The target is a ribbon-helix-helix CopG domain-containing protein from Lactobacillaceae, or possibly one domain of it. Its binding site is a largely helical, hydrophobic surface bordered by charged and polar residues.

Target sequence: MDTVRKDIRGLNPDVLDVIEKRAKREGVTSNDLLRELITNYARQIEEDSAAKILHTYLDDLIMANNNVVHGLNDNTIAIGEMFKIILARLEMYFPDLNDEVERIQKNARPQEKNLPKSIDFDEFE

The starting design was a 67-residue minibinder with two helices: SMSPEERREKARALIADLAALKALVEESLRENAEGDPDSPNSRVERAILEGALVPINALMKLYRKIA

No experiments were involved; structures and binding outcomes alike were computed.

The binder's first helix laid Leu14, Leu18, Leu21, Leu24 and Val25 along the target from Ile79 to Phe94, while binder Arg7 and Asp17 formed salt bridges with target Asp96 and Arg89, respectively. The second helix covered target Phe83, Leu90, Leu97, Val101 and Ile104.

Pro55→Glu, compared with the starting design, was predicted to enhance affinity. The proline, in the second helix, had rested against target Phe83 and Ala108. Glutamate kept those contacts and hydrogen-bonded to target Gln105, while binder Ile48 and Leu62 reached target Leu61 and Ile104, respectively. The hydrogen bond may have helped, as may removing a proline from a helix. The mutation was carried forward.

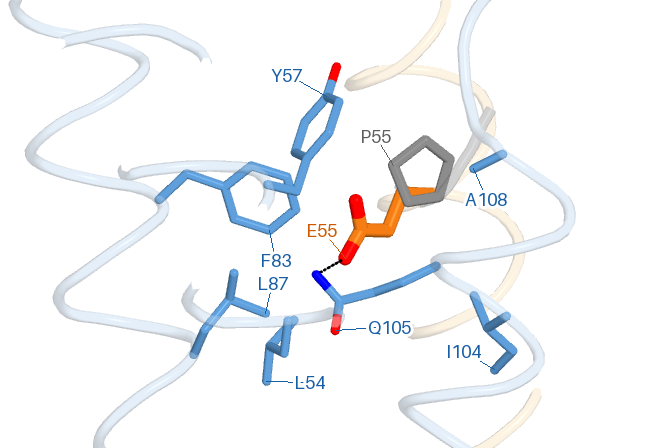
Pro55→Glu near target Phe83, Gln105 and Ala108, with the old side chain gray, the new one orange and target residues blue. Dashes in these pictures mark polar contacts in a single prediction; the discussion ignores those that don't recur across predictions.

When Ala13→Glu was added, predicted binding went up. Neither residue at this first-helix position held a steady contact with the target. Elsewhere, binder Glu31 and Glu45 gained hydrogen bonds to target Asn75 and Asn73, and binder Ile48 left target Leu61. Attraction to nearby target Arg89 was a possible cause, though the local contacts did not explain the gain. Glu13 joined Glu55 in the best design so far.

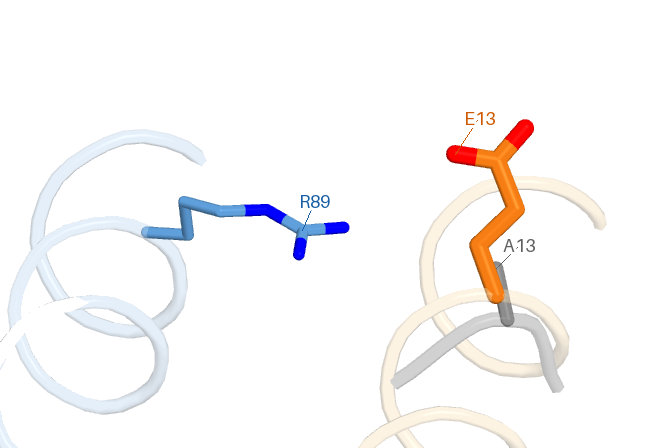
Ala13→Glu beside target Arg89.

Relative to the best design so far, Leu24→Ala, Leu59→Phe and Leu62→Gly together seemed to strongly disfavor modelled complex formation. Binder Leu24 had covered target Ile79 and Met82, Leu59 had sat among target Phe83, Leu90, Val101 and Ile104, and Leu62 had met target Leu97, Glu100 and Ile104. The mutant could not be placed reliably. Lost hydrophobic surface, crowding by phenylalanine and a helix loosened by glycine were all plausible causes.

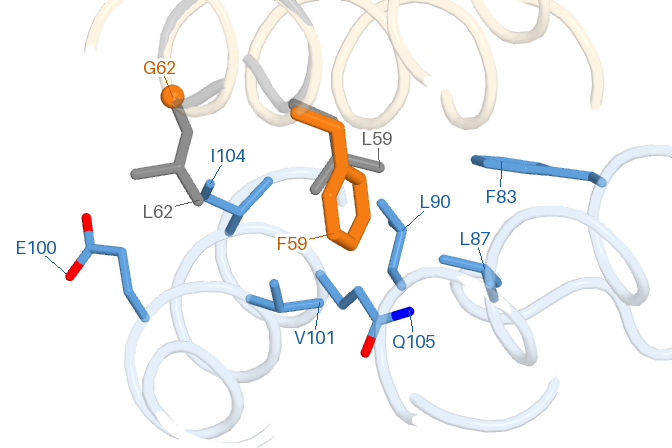
Leu59→Phe and Leu62→Gly laid onto the earlier design's pose, near target Phe83, Leu90, Val101 and Ile104.

Glu45→Asn was predicted to preserve affinity. In the second helix, glutamate had touched target Leu72 and hydrogen-bonded to Asn73 and Thr76. The shorter amide gave up packing on Thr76 and the bond to the Asn73 side chain, but still touched Leu72 and bonded to Thr76 and the Asn73 backbone. A charge therefore appeared unnecessary here. Glu45 stayed.

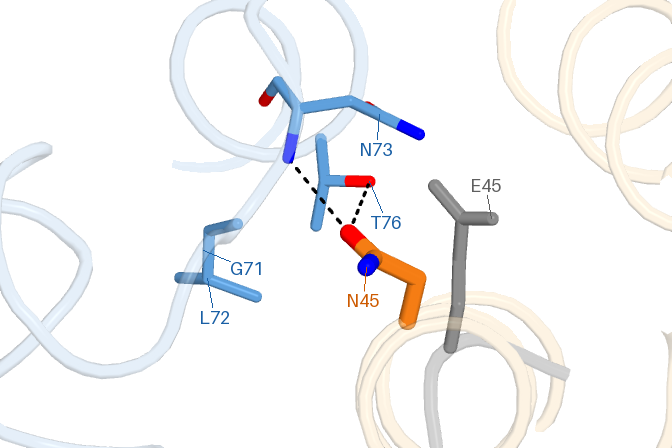
Glu45→Asn with target Leu72, Asn73 and Thr76.

With Pro40→Ala, computed binding stayed flat. Both residues, early in the second helix, only grazed target Pro116. The side-chain hydrogen bonds to target Asn75 and Asn73 disappeared without evident cost, suggesting that they contributed little. The proline was retained.

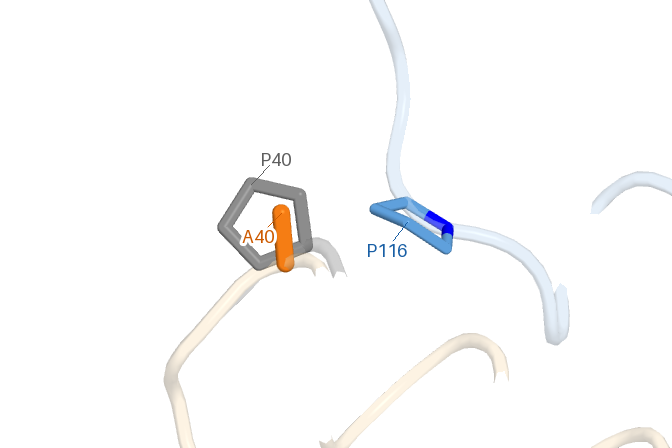
Pro40→Ala near target Pro116.

Asn32→Ile seemed to leave modelled complex formation unaffected. Neither side chain at this first-helix position engaged the target steadily, so the added hydrophobic surface presumably had nothing to cover. Binder Glu31 lost its bond to target Asn75, and binder Glu45 its packing against target Thr76. This mutant was set aside.

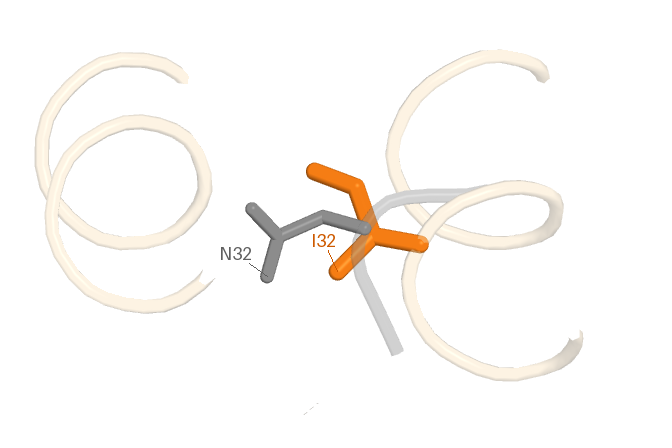
Asn32→Ile, with no target residue close enough to draw.

Leu18→Val, Gly51→Phe and Leu62→Lys, compared with the best design so far, were predicted to reduce affinity sharply. Binder Leu18 had leaned on target Ile86, and Gly51 had just brushed target Ala108. No trustworthy arrangement emerged for the mutant. Lysine may have brought charge too near target Leu97 and Ile104, but the shorter valine or bulky phenylalanine could also have been responsible.

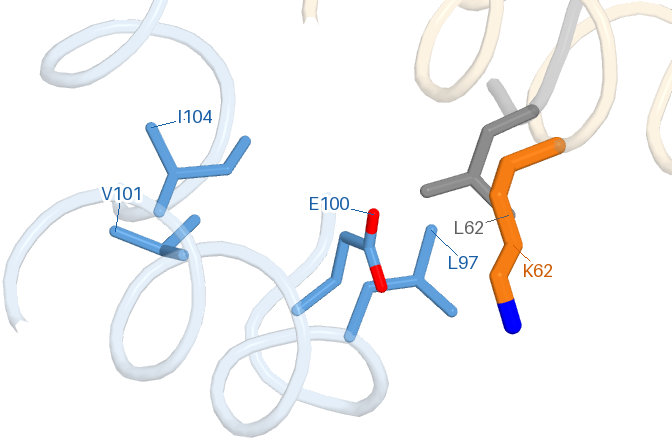
Leu62→Lys among target Leu97, Glu100, Val101 and Ile104.

When Ala52→Tyr was applied, expected binding stayed about level. Alanine, in the second helix, had touched only target Phe83, whereas the ring also spread over Ile79 and Gly80. However, binder Glu55 and Glu31 lost their hydrogen bonds to target Gln105 and Asn75, perhaps offsetting the broader packing. The best design so far was unchanged.

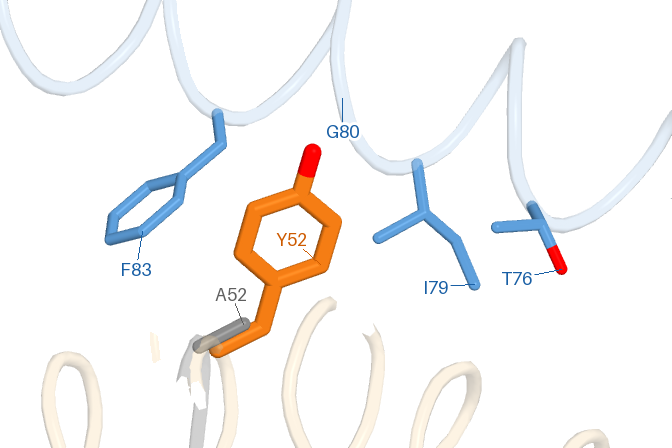
Ala52→Tyr with target Ile79, Gly80 and Phe83.

Arg7→Val, Lys10→Leu and Pro40→Tyr together appeared to disfavor the computed complex greatly. In the first helix, Arg7 had paired with target Asp96 and lain against Phe94, while Lys10 had lain along target Tyr93 and Phe94. Such long side chains can cover aromatic rings while keeping their charges exposed. Losing that arrangement may have mattered, but the mutant's placement was uncertain and the tyrosine's effect could not be separated.

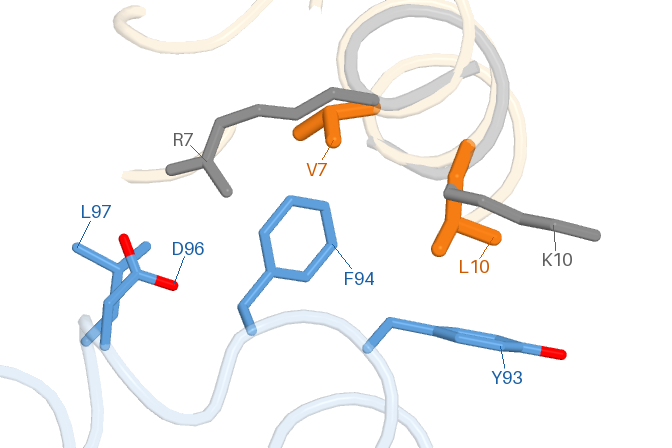
Lys10→Leu and Arg7→Val laid onto the earlier design's pose, near target Tyr93, Phe94 and Asp96.

Asn41→Leu was predicted to maintain affinity. Asparagine, in the second helix, had skimmed target Asn67 and Gly71. Leucine settled against Gly71, while binder Glu45 lost its side-chain bond to target Asn73. A glycine offers little surface to bury, which may explain the lack of benefit. The mutation was not kept.

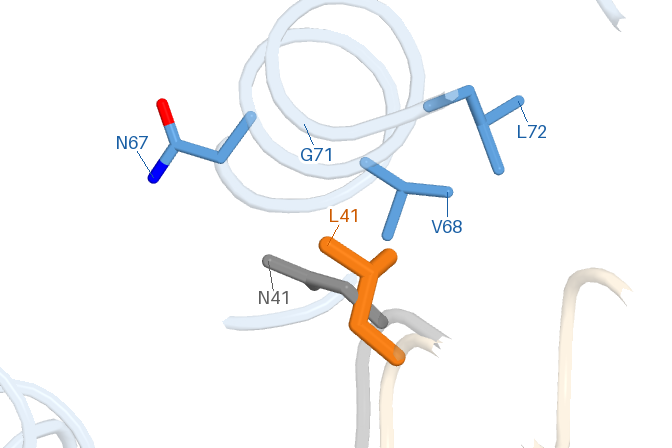
Asn41→Leu near target Asn67 and Gly71.

With Leu14→Tyr, predicted binding went down. Leucine, in the first helix, had fitted against target Arg89, Leu90 and Phe94. Tyrosine kept these neighbors and added target Tyr93, but binder Leu59 lost touch with target Leu90, and the side-chain bonds to target Asn73 and Asn75 vanished. The larger ring may have disturbed the surrounding fit, so Leu14 remained the better-suited residue.

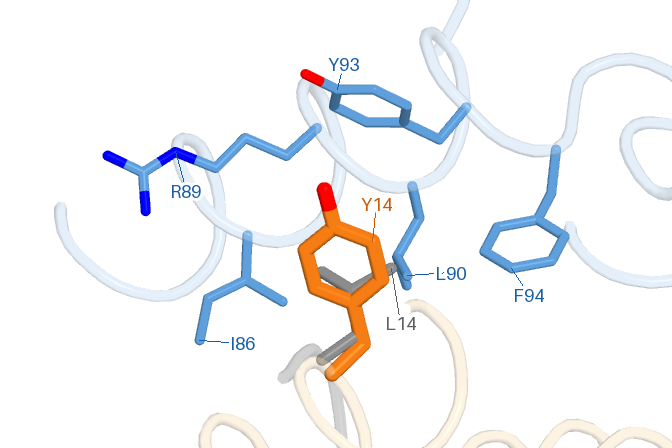
Leu14→Tyr among target Arg89, Leu90, Tyr93 and Phe94.

Relative to the best design so far, Arg7→Met, Leu14→Met and Ile66→Pro seemed to heavily disfavor modelled complex formation. Binder Met7 still touched target Phe94 but lacked the salt bridge to Asp96. Binder Met14 kept target Arg89 and Leu90, but both it and Pro66 lost target Phe94. Packing by binder Ala52 and Leu59 also diminished. Uncovering Phe94, removing the charge pair and putting proline in the second helix could each have contributed.

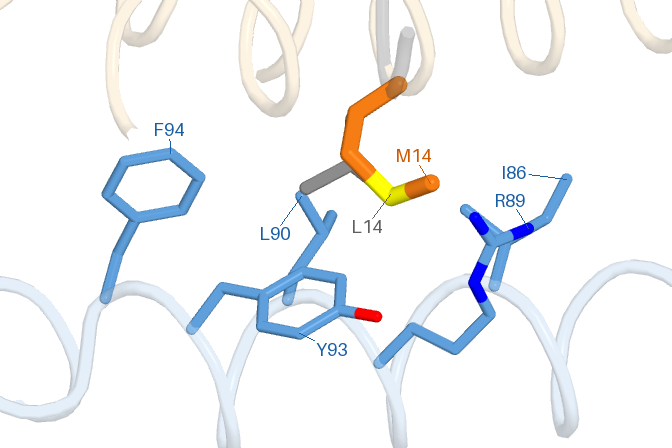
Leu14→Met with target Arg89, Leu90 and Phe94.

Gly51→Tyr was predicted to leave affinity much as it was. Where glycine had scarcely reached target Ala108, the ring extended from the second helix to target Ala50, Ala51, Arg109 and Pro110. The side-chain bonds to target Asn73 and Asn75 were again absent. There was apparently room for bulk at this edge but little reward, and Gly51 stayed.

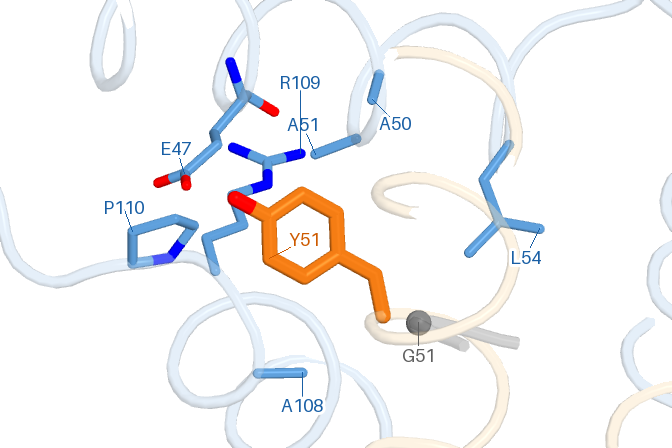
Gly51→Tyr near target Ala50, Ala51, Arg109 and Pro110.

When Asn41→Gln was introduced, computed binding held steady. The longer amide turned a glancing contact with target Gly71 into packing, and binder Glu31 lost its bond to target Asn75. Polar glutamine and nonpolar leucine thus fared alike, suggesting a tolerant position. Asn41 was retained.

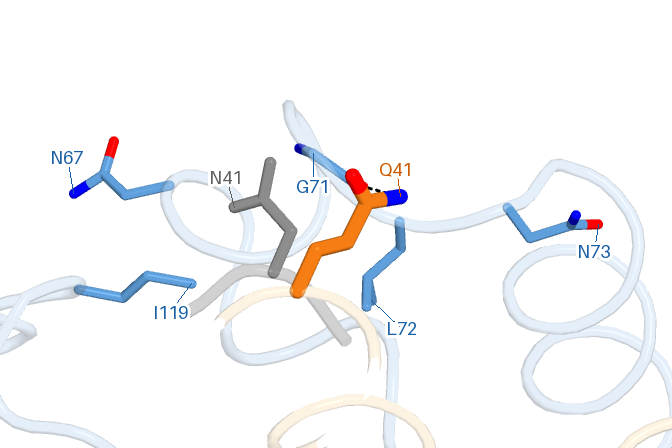
Asn41→Gln near target Asn67, Gly71 and Leu72.

Leu21→Tyr, Leu49→Asn and Tyr63→Phe together seemed to disfavor the predicted complex. Binder Leu21 had spanned target Ile79, Met82, Phe83 and Ile86, whereas tyrosine held only Met82 and Ile86. Binder Asn49 stayed marginal to the interface, Phe63 kept target Leu90, Phe94 and Leu97, and binder Glu45 lost its bond to target Thr76. The contacts pointed toward a poorer fit at position 21, although no mutant isolated it.

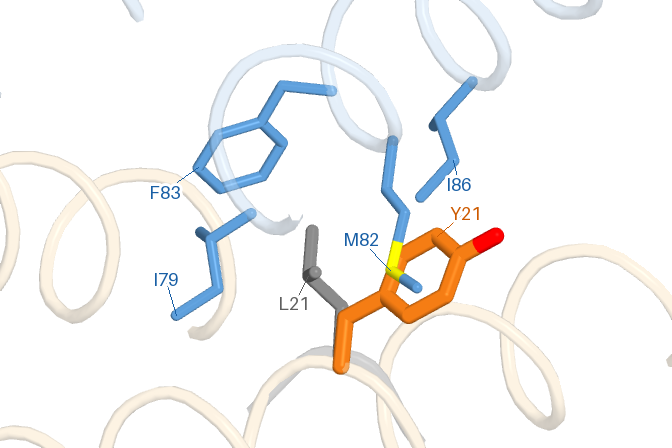
Leu21→Tyr among target Ile79, Met82, Phe83 and Ile86.

Asn32→Ile, Ala52→Tyr and Tyr63→Leu, compared with the best design so far, were predicted to enhance affinity. Binder Ile32 made no steady contact, and Tyr52 again covered target Ile79, Gly80 and Phe83. Binder Leu63 touched only target Phe94, giving up Leu90 and Leu97. Binder Leu18 gained target Phe83, while Glu55 lost its hydrogen bond to target Gln105. The first two mutations had been neutral separately and Leu63 was never tried alone, so the gain could have come from it or from the combination. The contacts did not settle which. All three were kept.

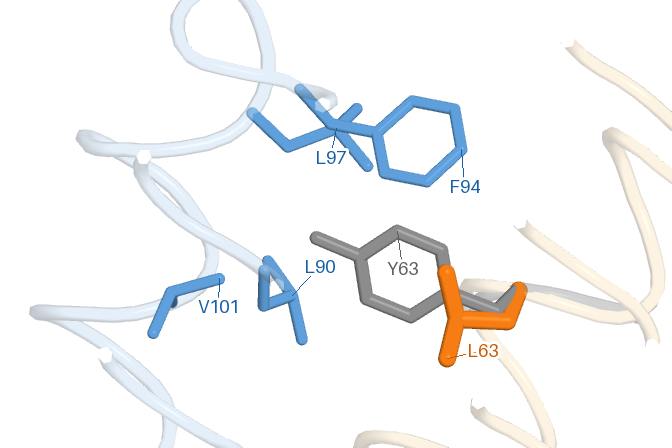
Tyr63→Leu near target Leu90, Phe94 and Leu97.

The best design overall carried Ala13→Glu, Asn32→Ile, Ala52→Tyr, Pro55→Glu and Tyr63→Leu, and was predicted to bind far better than the start: SMSPEERREKARELIADLAALKALVEESLREIAEGDPDSPNSRVERAILEGYLVEINALMKLLRKIA

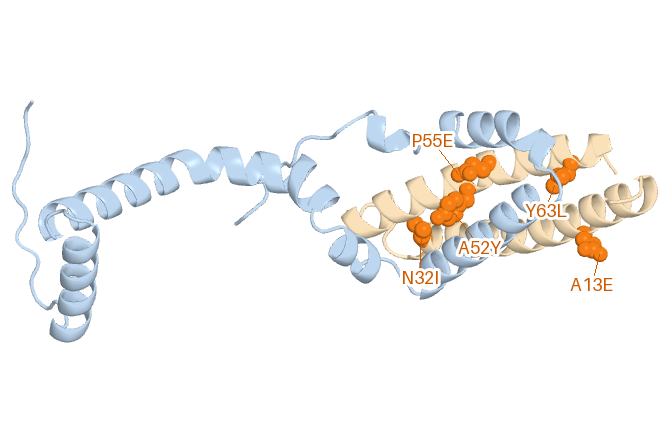
The final complex, with the target pale blue, the binder pale orange and side chains that differ from the start as orange spheres.

Against this target, the predictions favored an aliphatic binder face, with leucines at 14, 18, 21, 24, 59 and 62 and isoleucine at 66 covering the target from Ile79 to Ile104. The preferred design bordered that face with Arg7 and Asp17, paired with target Asp96 and Arg89, and with Lys10 along target Tyr93 and Phe94. Glutamate was favored at binder positions 13 and 55, while Ile32, Tyr52 and Leu63 were favored as a set. Binder position 45 accepted either hydrogen-bonding side chain tried, and single changes at 40, 41 and 51 made little difference. The predictions argued against tyrosine at 14, and against combinations that shrank, charged or enlarged the central leucines or stripped the contacts around target Phe94 and Asp96.